The target is a bacterial DUF86 domain-containing protein with the sequence: MREIRDYLADIKIECEYLISRSKGLGYEEFIQNEELKRAFVRSLEVIGEAAKHIPEELREKFAKIKWKNVVAMRNVLIHEYFGVDYKVIWKTVKVRIPELYGVIMDMIEEVDKSQKGGCG

The starting design is an 83-residue minibinder with the sequence: ESEFARLLRGFLSGEKDPERRERLVRDLARARREVRRLGERADEDEVEELYRRIARRNGYSEKEVELIIYFILIIADVIDDDQ

The two are predicted to dock like this:
Amino acid sequence: MREIRDYLADIKIECEYLISRSKGLGYEEFIQNEELKRAFVRSLEVIGEAAKHIPEELREKFAKIKWKNVVAMRNVLIHEYFGVDYKVIWKTVKVRIPELYGVIMDMIEEVDKSQKGGCG
Amino acid sequence: ESEFARLLRGFLSGEKDPERRERLVRDLARARREVRRLGERADEDEVEELYRRIARRNGYSEKEVELIIYFILIIADVIDDDQ
């Protein structure tokens, strides 16, 4: 069984990738690059899967993020019934991932603080 | 045509029944316009159930309904609703 910190770290790593790789990139460049499209889909899948393992009480402390939507992203991206719209993926990466990243950093601090016993 | 309708139609591009797809897109887009007219008074749970009813009424299975609702939640999070 993986620890909560490990799932948060997975999300952090994927957010950092998405932010860094999309920096200075335009949508036209993204849509023309099959490797990037696959990589962004994969990163969002990892984020959504890891988010499923965050305990409800921790999610409630960080409700600024709509966690239902983060988890749902994986379900939409991996299903074959209706297809995937890469414009939605691009908007998610540019608009929502930076917000998620900031919250994830705060969550990691919260977890790390609760694990530190202070003796001075 | 609204960005919501375009994105939803793209999501449903794999649909085997084009007439059902177009009915669903039209019905959901109409419902969304009504929900947006209500603004902050719209209850999120009631809105979601409305969309579920529309999808069921258009003949989608419960599995398909769940995927449609998940997609709507995703696009509501990222679209610019200045229409």
């Amino acid at each position: 069984m993986r620890e909560i910190r490990d799932y948060l770290a997975d999300i952090k790593i994927e957010c950092e990738y998405l932010i860094s790789r999309s920096k200075g990139l335009g949508y036209e460049e993204f849509i023309q690059n099959e490797e990037l499209k696959r990589a962004f889909v994969r990163s969002l899948e990892v984020i959504g899967e890891a988010a499923k393992h965050i305990p409800e009480e921790l999610r409630e402390k960080f409700a600024k993020i709509k966690w239902k939507n983060v988890v749902a992203m994986r379900n939409v991206l991996i299903h074959e019934y209706f297809g995937v719209d890469y414009k939605v993926i691009w908007k998610t990466v540019k608009v929502r991932i930076p917000e998620l990243y900031g919250v994830i950093m705060d969550m990691i601090e919260e977890v790390d603080k609760s694990q530190k016993g202070g003796c001075g | 045509e609204s960005e919501f309708a375009r994105l939803l139609r793209g999501f449903l591009s794999g649909e085997k029944d084009p007439e059902r797809r177009e009915r669903l897109v039209r019905d959901l887009a109409r419902a969304r316009r009504e929900v947006r007219r209500l603004g902050e008074r719209a209850d999120e749970d009631e809105v979601e159930e409305l969309y579920r009813r529309i999808a069921r009424r258009n003949g989608y299975s419960e599995k398909e309904v769940e995927l449609i609702i998940y997609f709507i939640l995703i696009i509501a999070d990222v679209i610019d609703d200045d229409q």

The site spans two helical stretches of the target and the loop between them. It offers nonpolar side chains, including Ala72, Met73, Val76, Phe82 and Val88, alongside polar Asn75 and basic Lys68, Lys91 and Arg96. The starting binder meets it mainly through helix 4, with further contacts from helices 1 and 3. All structures here are computed, and so is each verdict on whether a swap helps, harms or leaves binding alone; nothing is measured.

## Ser13Phe

Swapping binder Ser13 for Phe leaves predicted binding about the same. Neither side chain makes a lasting target contact from this loop position, so the added ring apparently finds no partner. Binder Leu67 loses its contact with target Phe82 at no evident cost. The starting design remains the running best.

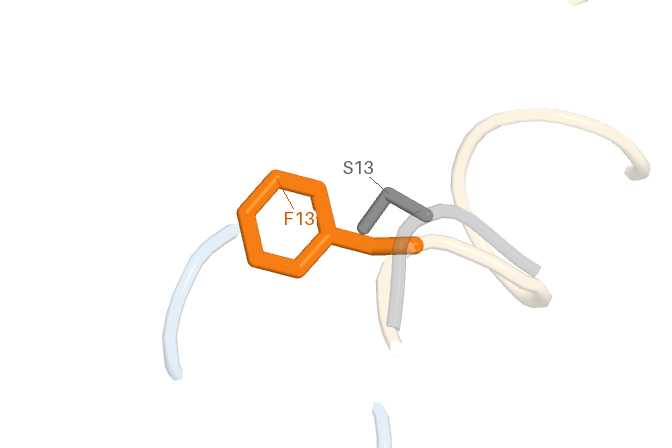
Ser13Phe, with the old binder laid onto the new pose, shows the old side chain in gray and the new in orange; target residues, blue in close-ups, are too distant to appear. Throughout, dashed lines are the polar contacts of just the one model drawn; the text follows the consensus of the predictions, so the two can differ.

## Ile75Tyr

The Ile75Tyr mutant is less likely to bind, by the model, and is set aside. Ile75, on binder helix 4, rests against target Val88, whereas the mutant cannot be placed reliably. A long ring ending in a hydroxyl may fit this nonpolar spot poorly, though no dependable contacts show it.

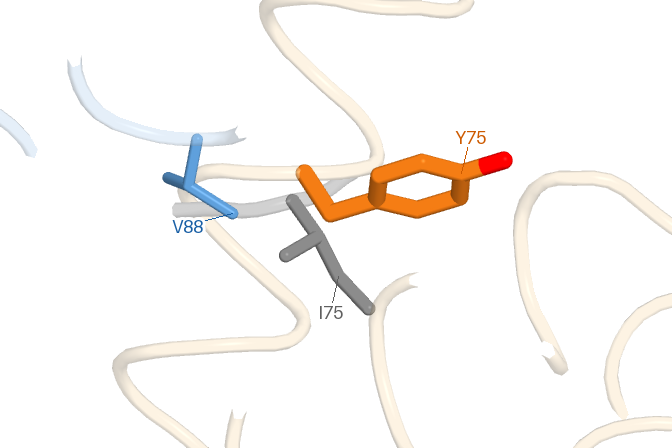
Ile75Tyr is shown beside target Val88.

## Tyr70Gln

With Tyr70Gln, the design is expected to be a far stronger binder. Tyr70, on helix 4, lies against target Ala72 and Asn75. Gln keeps both contacts and adds a hydrogen bond to Asn75. Its slim, flexible side chain probably pairs with the target's amide more readily than a rigid phenol can. This mutant becomes the running best.

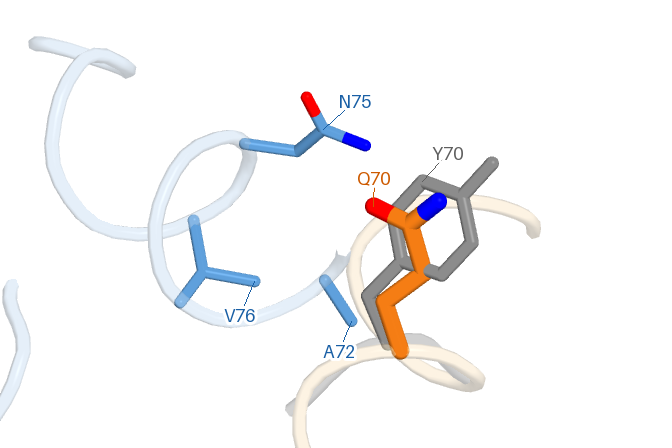
Tyr70Gln is shown with target Ala72, Asn75 and Val76.

## Val78Trp

Val78Trp makes binding far less likely, by the model, and is dropped. On binder helix 4, Val78 touches target Lys91; with Trp there, no trustworthy bound arrangement emerges. The bulky indole plausibly needs more room than the position allows.

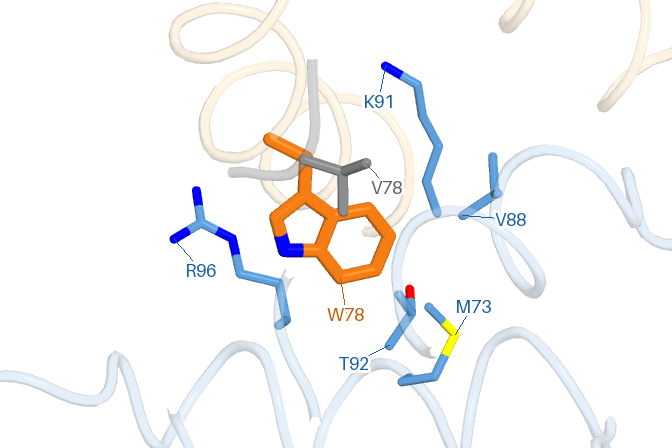
Val78Trp is shown among target Met73, Val88, Lys91, Thr92 and Arg96.

## Glu3Pro

A weaker binder is expected from Glu3Pro. Glu3, near the start of helix 1, forms a salt bridge with target Lys91, while Pro has no persistent target contact. Loss of the charge pair is a likely cause, although proline's constrained backbone could also alter the helix. Glu3 stays.

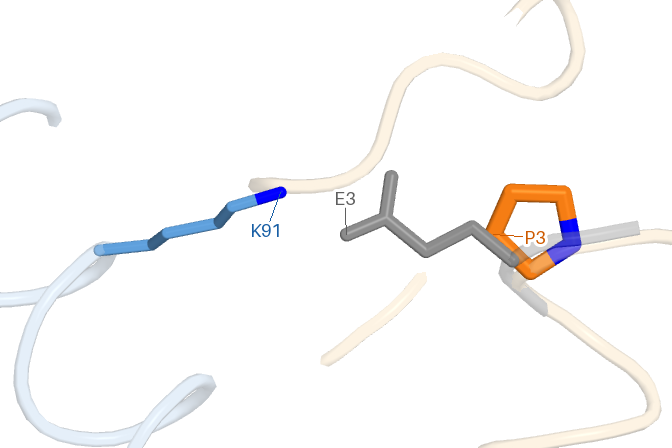
Glu3Pro is shown beside target Lys91.

## Phe11Asn

By the model, the Phe11Asn mutant is less likely to bind. Phe11, on binder helix 1, nestles against target Val76, Phe82 and Val84, and its backbone hydrogen-bonds to that of target Gly83. Asn trades all of these for contact with target Asp85 and a hydrogen bond to its backbone.

Elsewhere, binder Leu7 shifts from target Asp85 to Lys87, binder Phe71 gains target Phe82, and binder Asp77 loses a salt bridge with target Lys66. The new contacts seem a poor substitute for the ring's nonpolar packing, and the swap is not kept.

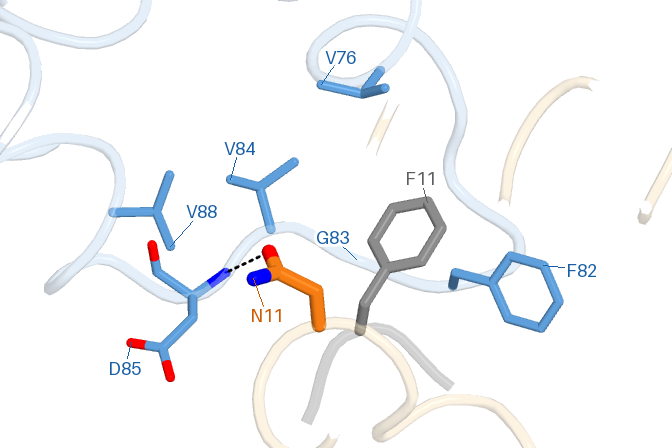
Phe11Asn is shown with target Val76, Phe82, Gly83, Val84, Asp85 and Val88.

## Phe11Tyr

Phe11Tyr is expected to give a weaker binder. Tyr preserves the contacts with target Val76 and Phe82 and the backbone hydrogen bond, but lies against Gly83 in place of Val84. An aromatic ring alone thus appears insufficient: both Asn and Tyr bring a polar group to a nonpolar patch, and both lose Val84. The running best retains Phe11.

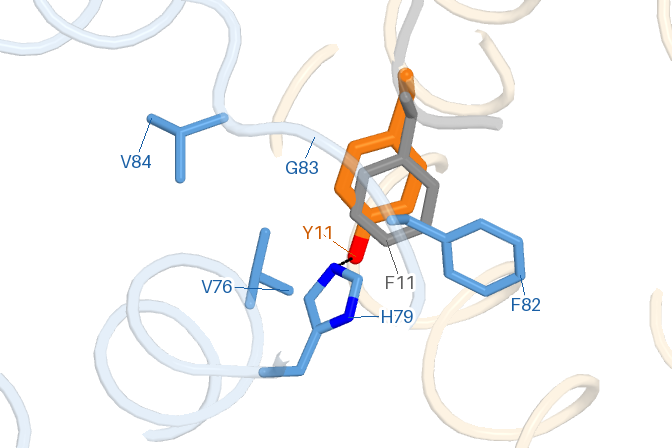
Phe11Tyr is shown with target Val76, His79, Phe82, Gly83 and Val84.

## Lys63Tyr

The Lys63Tyr mutant is about as likely to bind as the running best, by the model. Binder Lys63, on helix 4, contacts target Tyr81 in the starting design but has no stable partner in the running best. Tyr touches target His79 and hydrogen-bonds to it. These added contacts bring no evident benefit, and the swap is not carried forward.

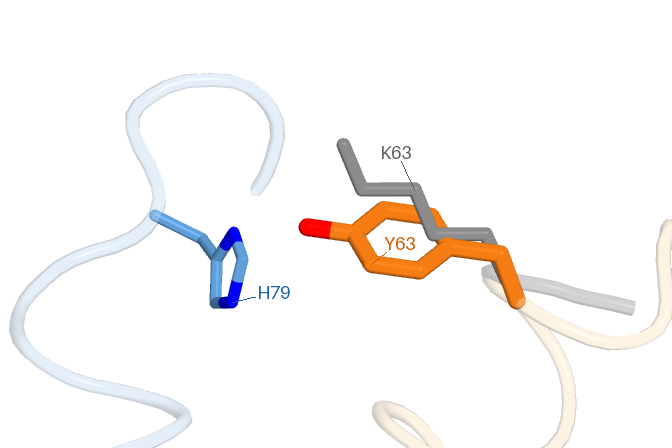
Lys63Tyr is shown beside target His79.

## Leu67Phe

Leu67Phe lowers the modelled likelihood of binding. From helix 4, Leu67 meets target Val76, His79 and Phe82. Phe keeps these and also reaches target Asn75, so the contacts alone do not explain the decline. The broader, stiffer ring may simply fit less comfortably. Leu67 stays.

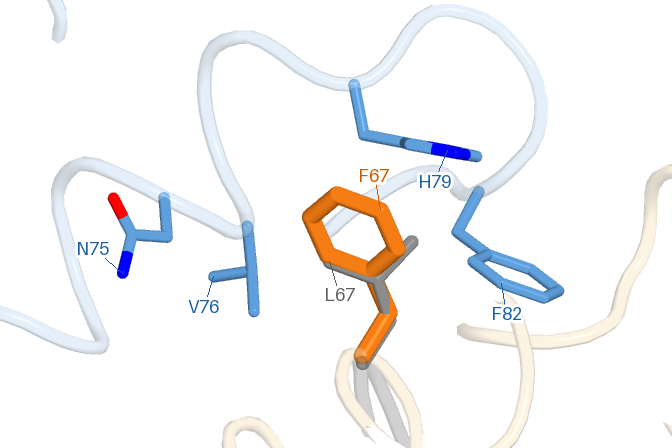
Leu67Phe is shown with target Asn75, Val76, His79 and Phe82.

## Leu73Met

The Leu73Met mutant is expected to be a stronger binder and becomes the running best. Binder Leu73, on helix 4, only grazes target Lys68 and Asn69, and Met just brushes Asn69. An unbranched, flexible side chain may settle more easily at this polar edge, but such light contacts offer no clear explanation.

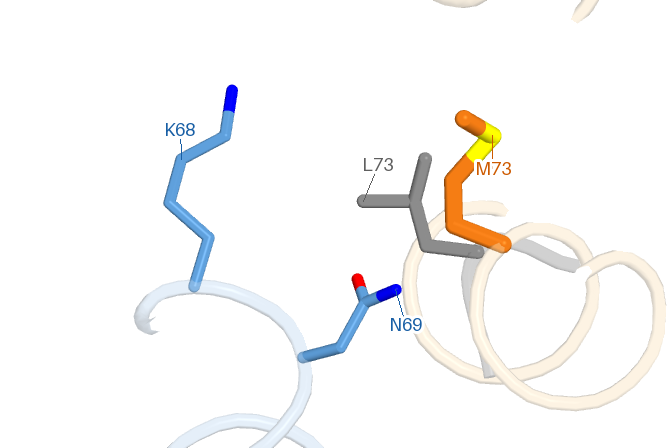
Leu73Met is shown with target Lys68 and Asn69.

## Val78Leu

Val78Leu makes the design more likely to bind, by the model. Leu maintains the contact with target Lys91 and adds a backbone hydrogen bond to it, while binder Ile74 gains target Asn69 and loses target Val76. Taken with the Trp result, this suggests that position 78 benefits from a little more aliphatic reach but cannot take a large ring. The swap joins the running best.

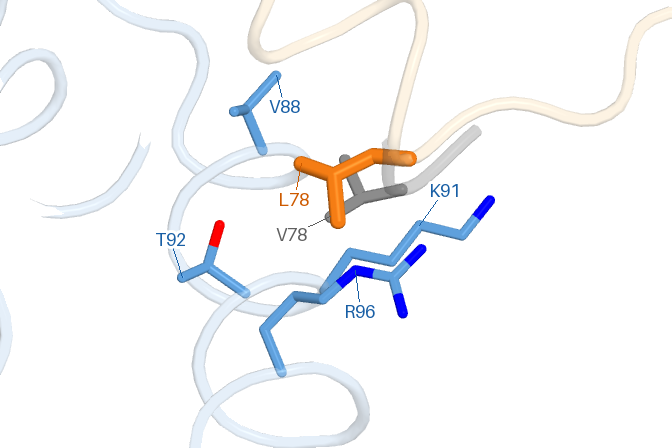
Val78Leu is shown with target Val88, Lys91, Thr92 and Arg96.

## Gly14Lys

With Gly14Lys, a far weaker binder is expected. Gly14 sits in the loop after binder helix 1 and makes only glancing contact with target Tyr81, whereas Lys lies against target Gly83. A long, charged side chain may crowd the target's loop, or the binder's loop may need a backbone shape that glycine adopts most easily. Gly14 is retained.

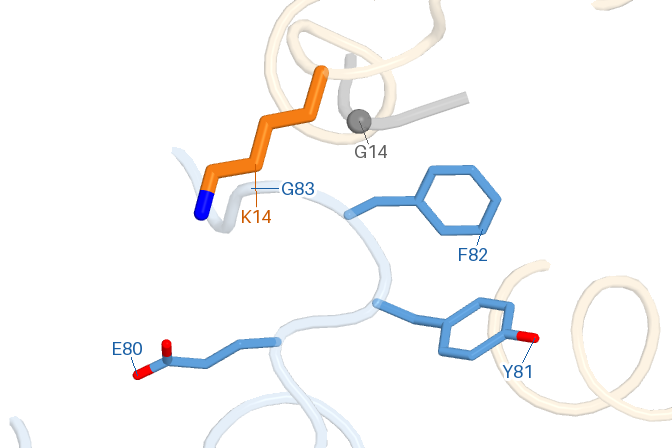
Gly14Lys is shown with target Glu80, Tyr81, Phe82 and Gly83.

## Glu40Pro

Predicted binding is essentially unchanged by Glu40Pro. Neither residue holds a contact with the target from this binder loop, which probably accounts for the tolerance. A salt bridge between binder Arg6 and target Asp85 disappears without an apparent penalty. The running best stays as it is.

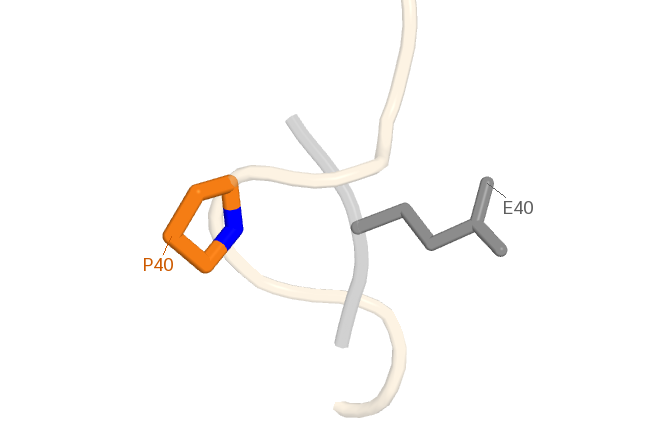
Glu40Pro is shown with no target residue near enough to draw.

## Asp81Ala

The Asp81Ala mutant is more likely to bind, by the model. Asp81, near the end of helix 4, has no settled target contact, and Ala only skims target Val95 and Arg96. Nearby, however, binder Leu78 gains contact with target Val88, and binder Asp82 forms a salt bridge with target Lys91. Alanine favors helices more than aspartate does, so it may steady the helix end and position its neighbors. This mutant is the new running best.

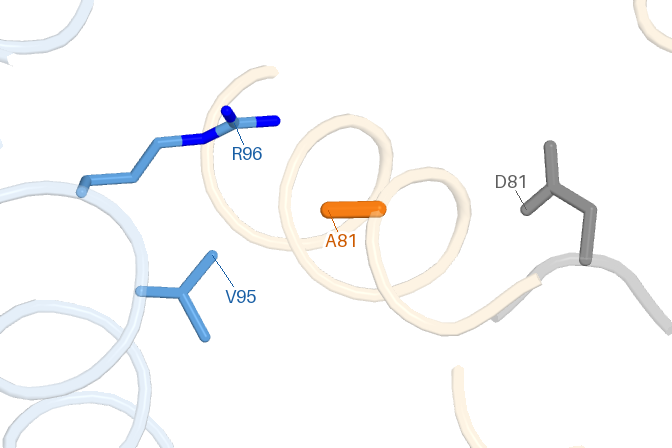
Asp81Ala is shown with target Val95 and Arg96, with the old binder laid onto the new pose.

## Ile74Phe

Ile74Phe is expected to yield a much weaker binder and is not kept. Binder Ile74, on helix 4, fits against target Asn69, Ala72 and Met73. Phe gives up Ala72 and extends to target Val76, Val88 and Thr92.

Elsewhere, binder Leu78 gains target Thr92 and Val95, and binder Leu7 moves from target Asp85 to Lys87. Binder Arg6 loses both its salt bridge with Asp85 and its proximity to like-charged Lys87. Such scattered changes suggest that the ring pushes the binder into a less favorable seating despite touching more of the target.

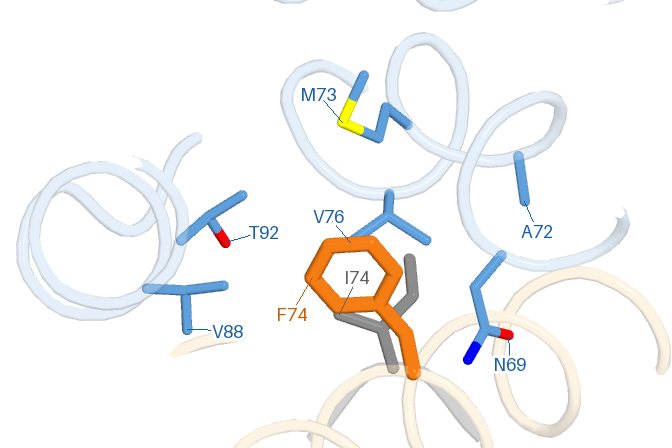
Ile74Phe is shown among target Asn69, Ala72, Met73, Val76, Val88 and Thr92.

## Asp45Pro

Asp45Pro leaves the design about equally likely to bind, by the model. Asp45, on binder helix 3, forms a salt bridge with target Lys68 that Pro cannot make. Binder Arg6 also ceases to sit near target Lys87. Relief of that repulsion may offset the loss, or the bridge may contribute little. The swap is not adopted.

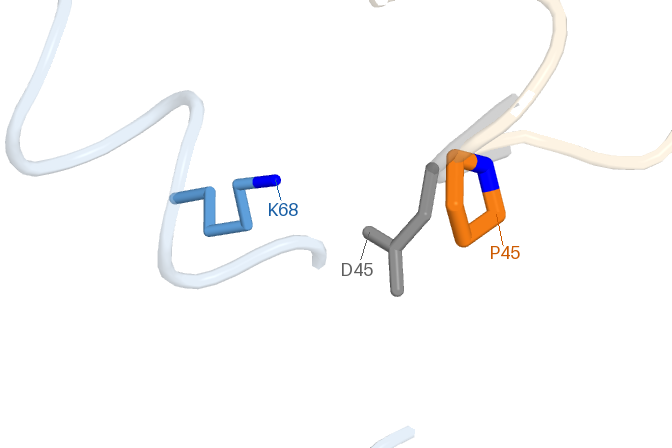
Asp45Pro is shown beside target Lys68.

## Leu78Val

Leu78Val, which restores the starting residue, is expected to make a weaker binder. Leu78 now spans target Val88 and Lys91, whereas the shorter Val reaches only Lys91. This supports the inference that the extra reach matters, here with binder Ala81 also present. Leu78 stays.

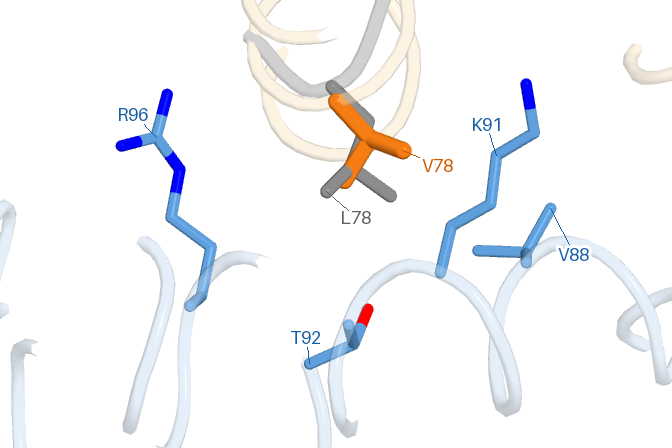
Leu78Val is shown with target Val88, Lys91, Thr92 and Arg96.

## The final design

The best design overall carries Tyr70Gln, Leu73Met, Val78Leu and Asp81Ala, all on helix 4. By the model, it is far more likely to bind than the starting design, and its interface is predicted with confidence.

Its sequence is: ESEFARLLRGFLSGEKDPERRERLVRDLARARREVRRLGERADEDEVEELYRRIARRNGYSEKEVELIIQFIMIIADLIDADQ

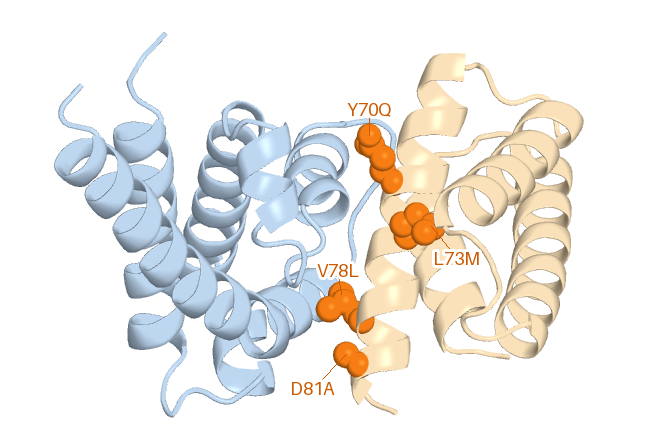
The whole final complex is shown with the target in pale blue, the binder in pale orange and the side chains that differ from the start as orange spheres.

## What this target wants from a binder

The predictions favor a nonpolar face of closely fitted side chains. On binder helix 4, that means Leu67 against target Val76, His79 and Phe82; Ile74 against target Ala72 and Met73; Ile75 against target Val88; and Leu78 spanning target Val88 and Lys91. On helix 1, Phe11 suits the patch formed by target Val76, Phe82 and Val84. Binder Leu7, Leu12, Ile68 and Phe71 complete this face, though no swap tests them.

Around it, the predictions favor Gln at binder position 70 to hydrogen-bond with target Asn75, flexible Met at 73, small, helix-forming Ala at 81 and Gly at 14. Acidic binder residues complement the target's basic ones: Asp45 and Glu48 pair with Lys68, Asp77 with Lys66 and Arg96, and Asp82 with Lys91, although the Asp45 bridge appears dispensable.

The swaps to avoid, by the model, are aromatic replacements at binder positions 67, 74, 75 and 78, polar groups at 11, Lys at 14 and Pro in place of Glu3. The largest predicted penalties come from adding bulk at positions 14 and 74 and from Trp at 78, where the modest step from Val to Leu is favored instead.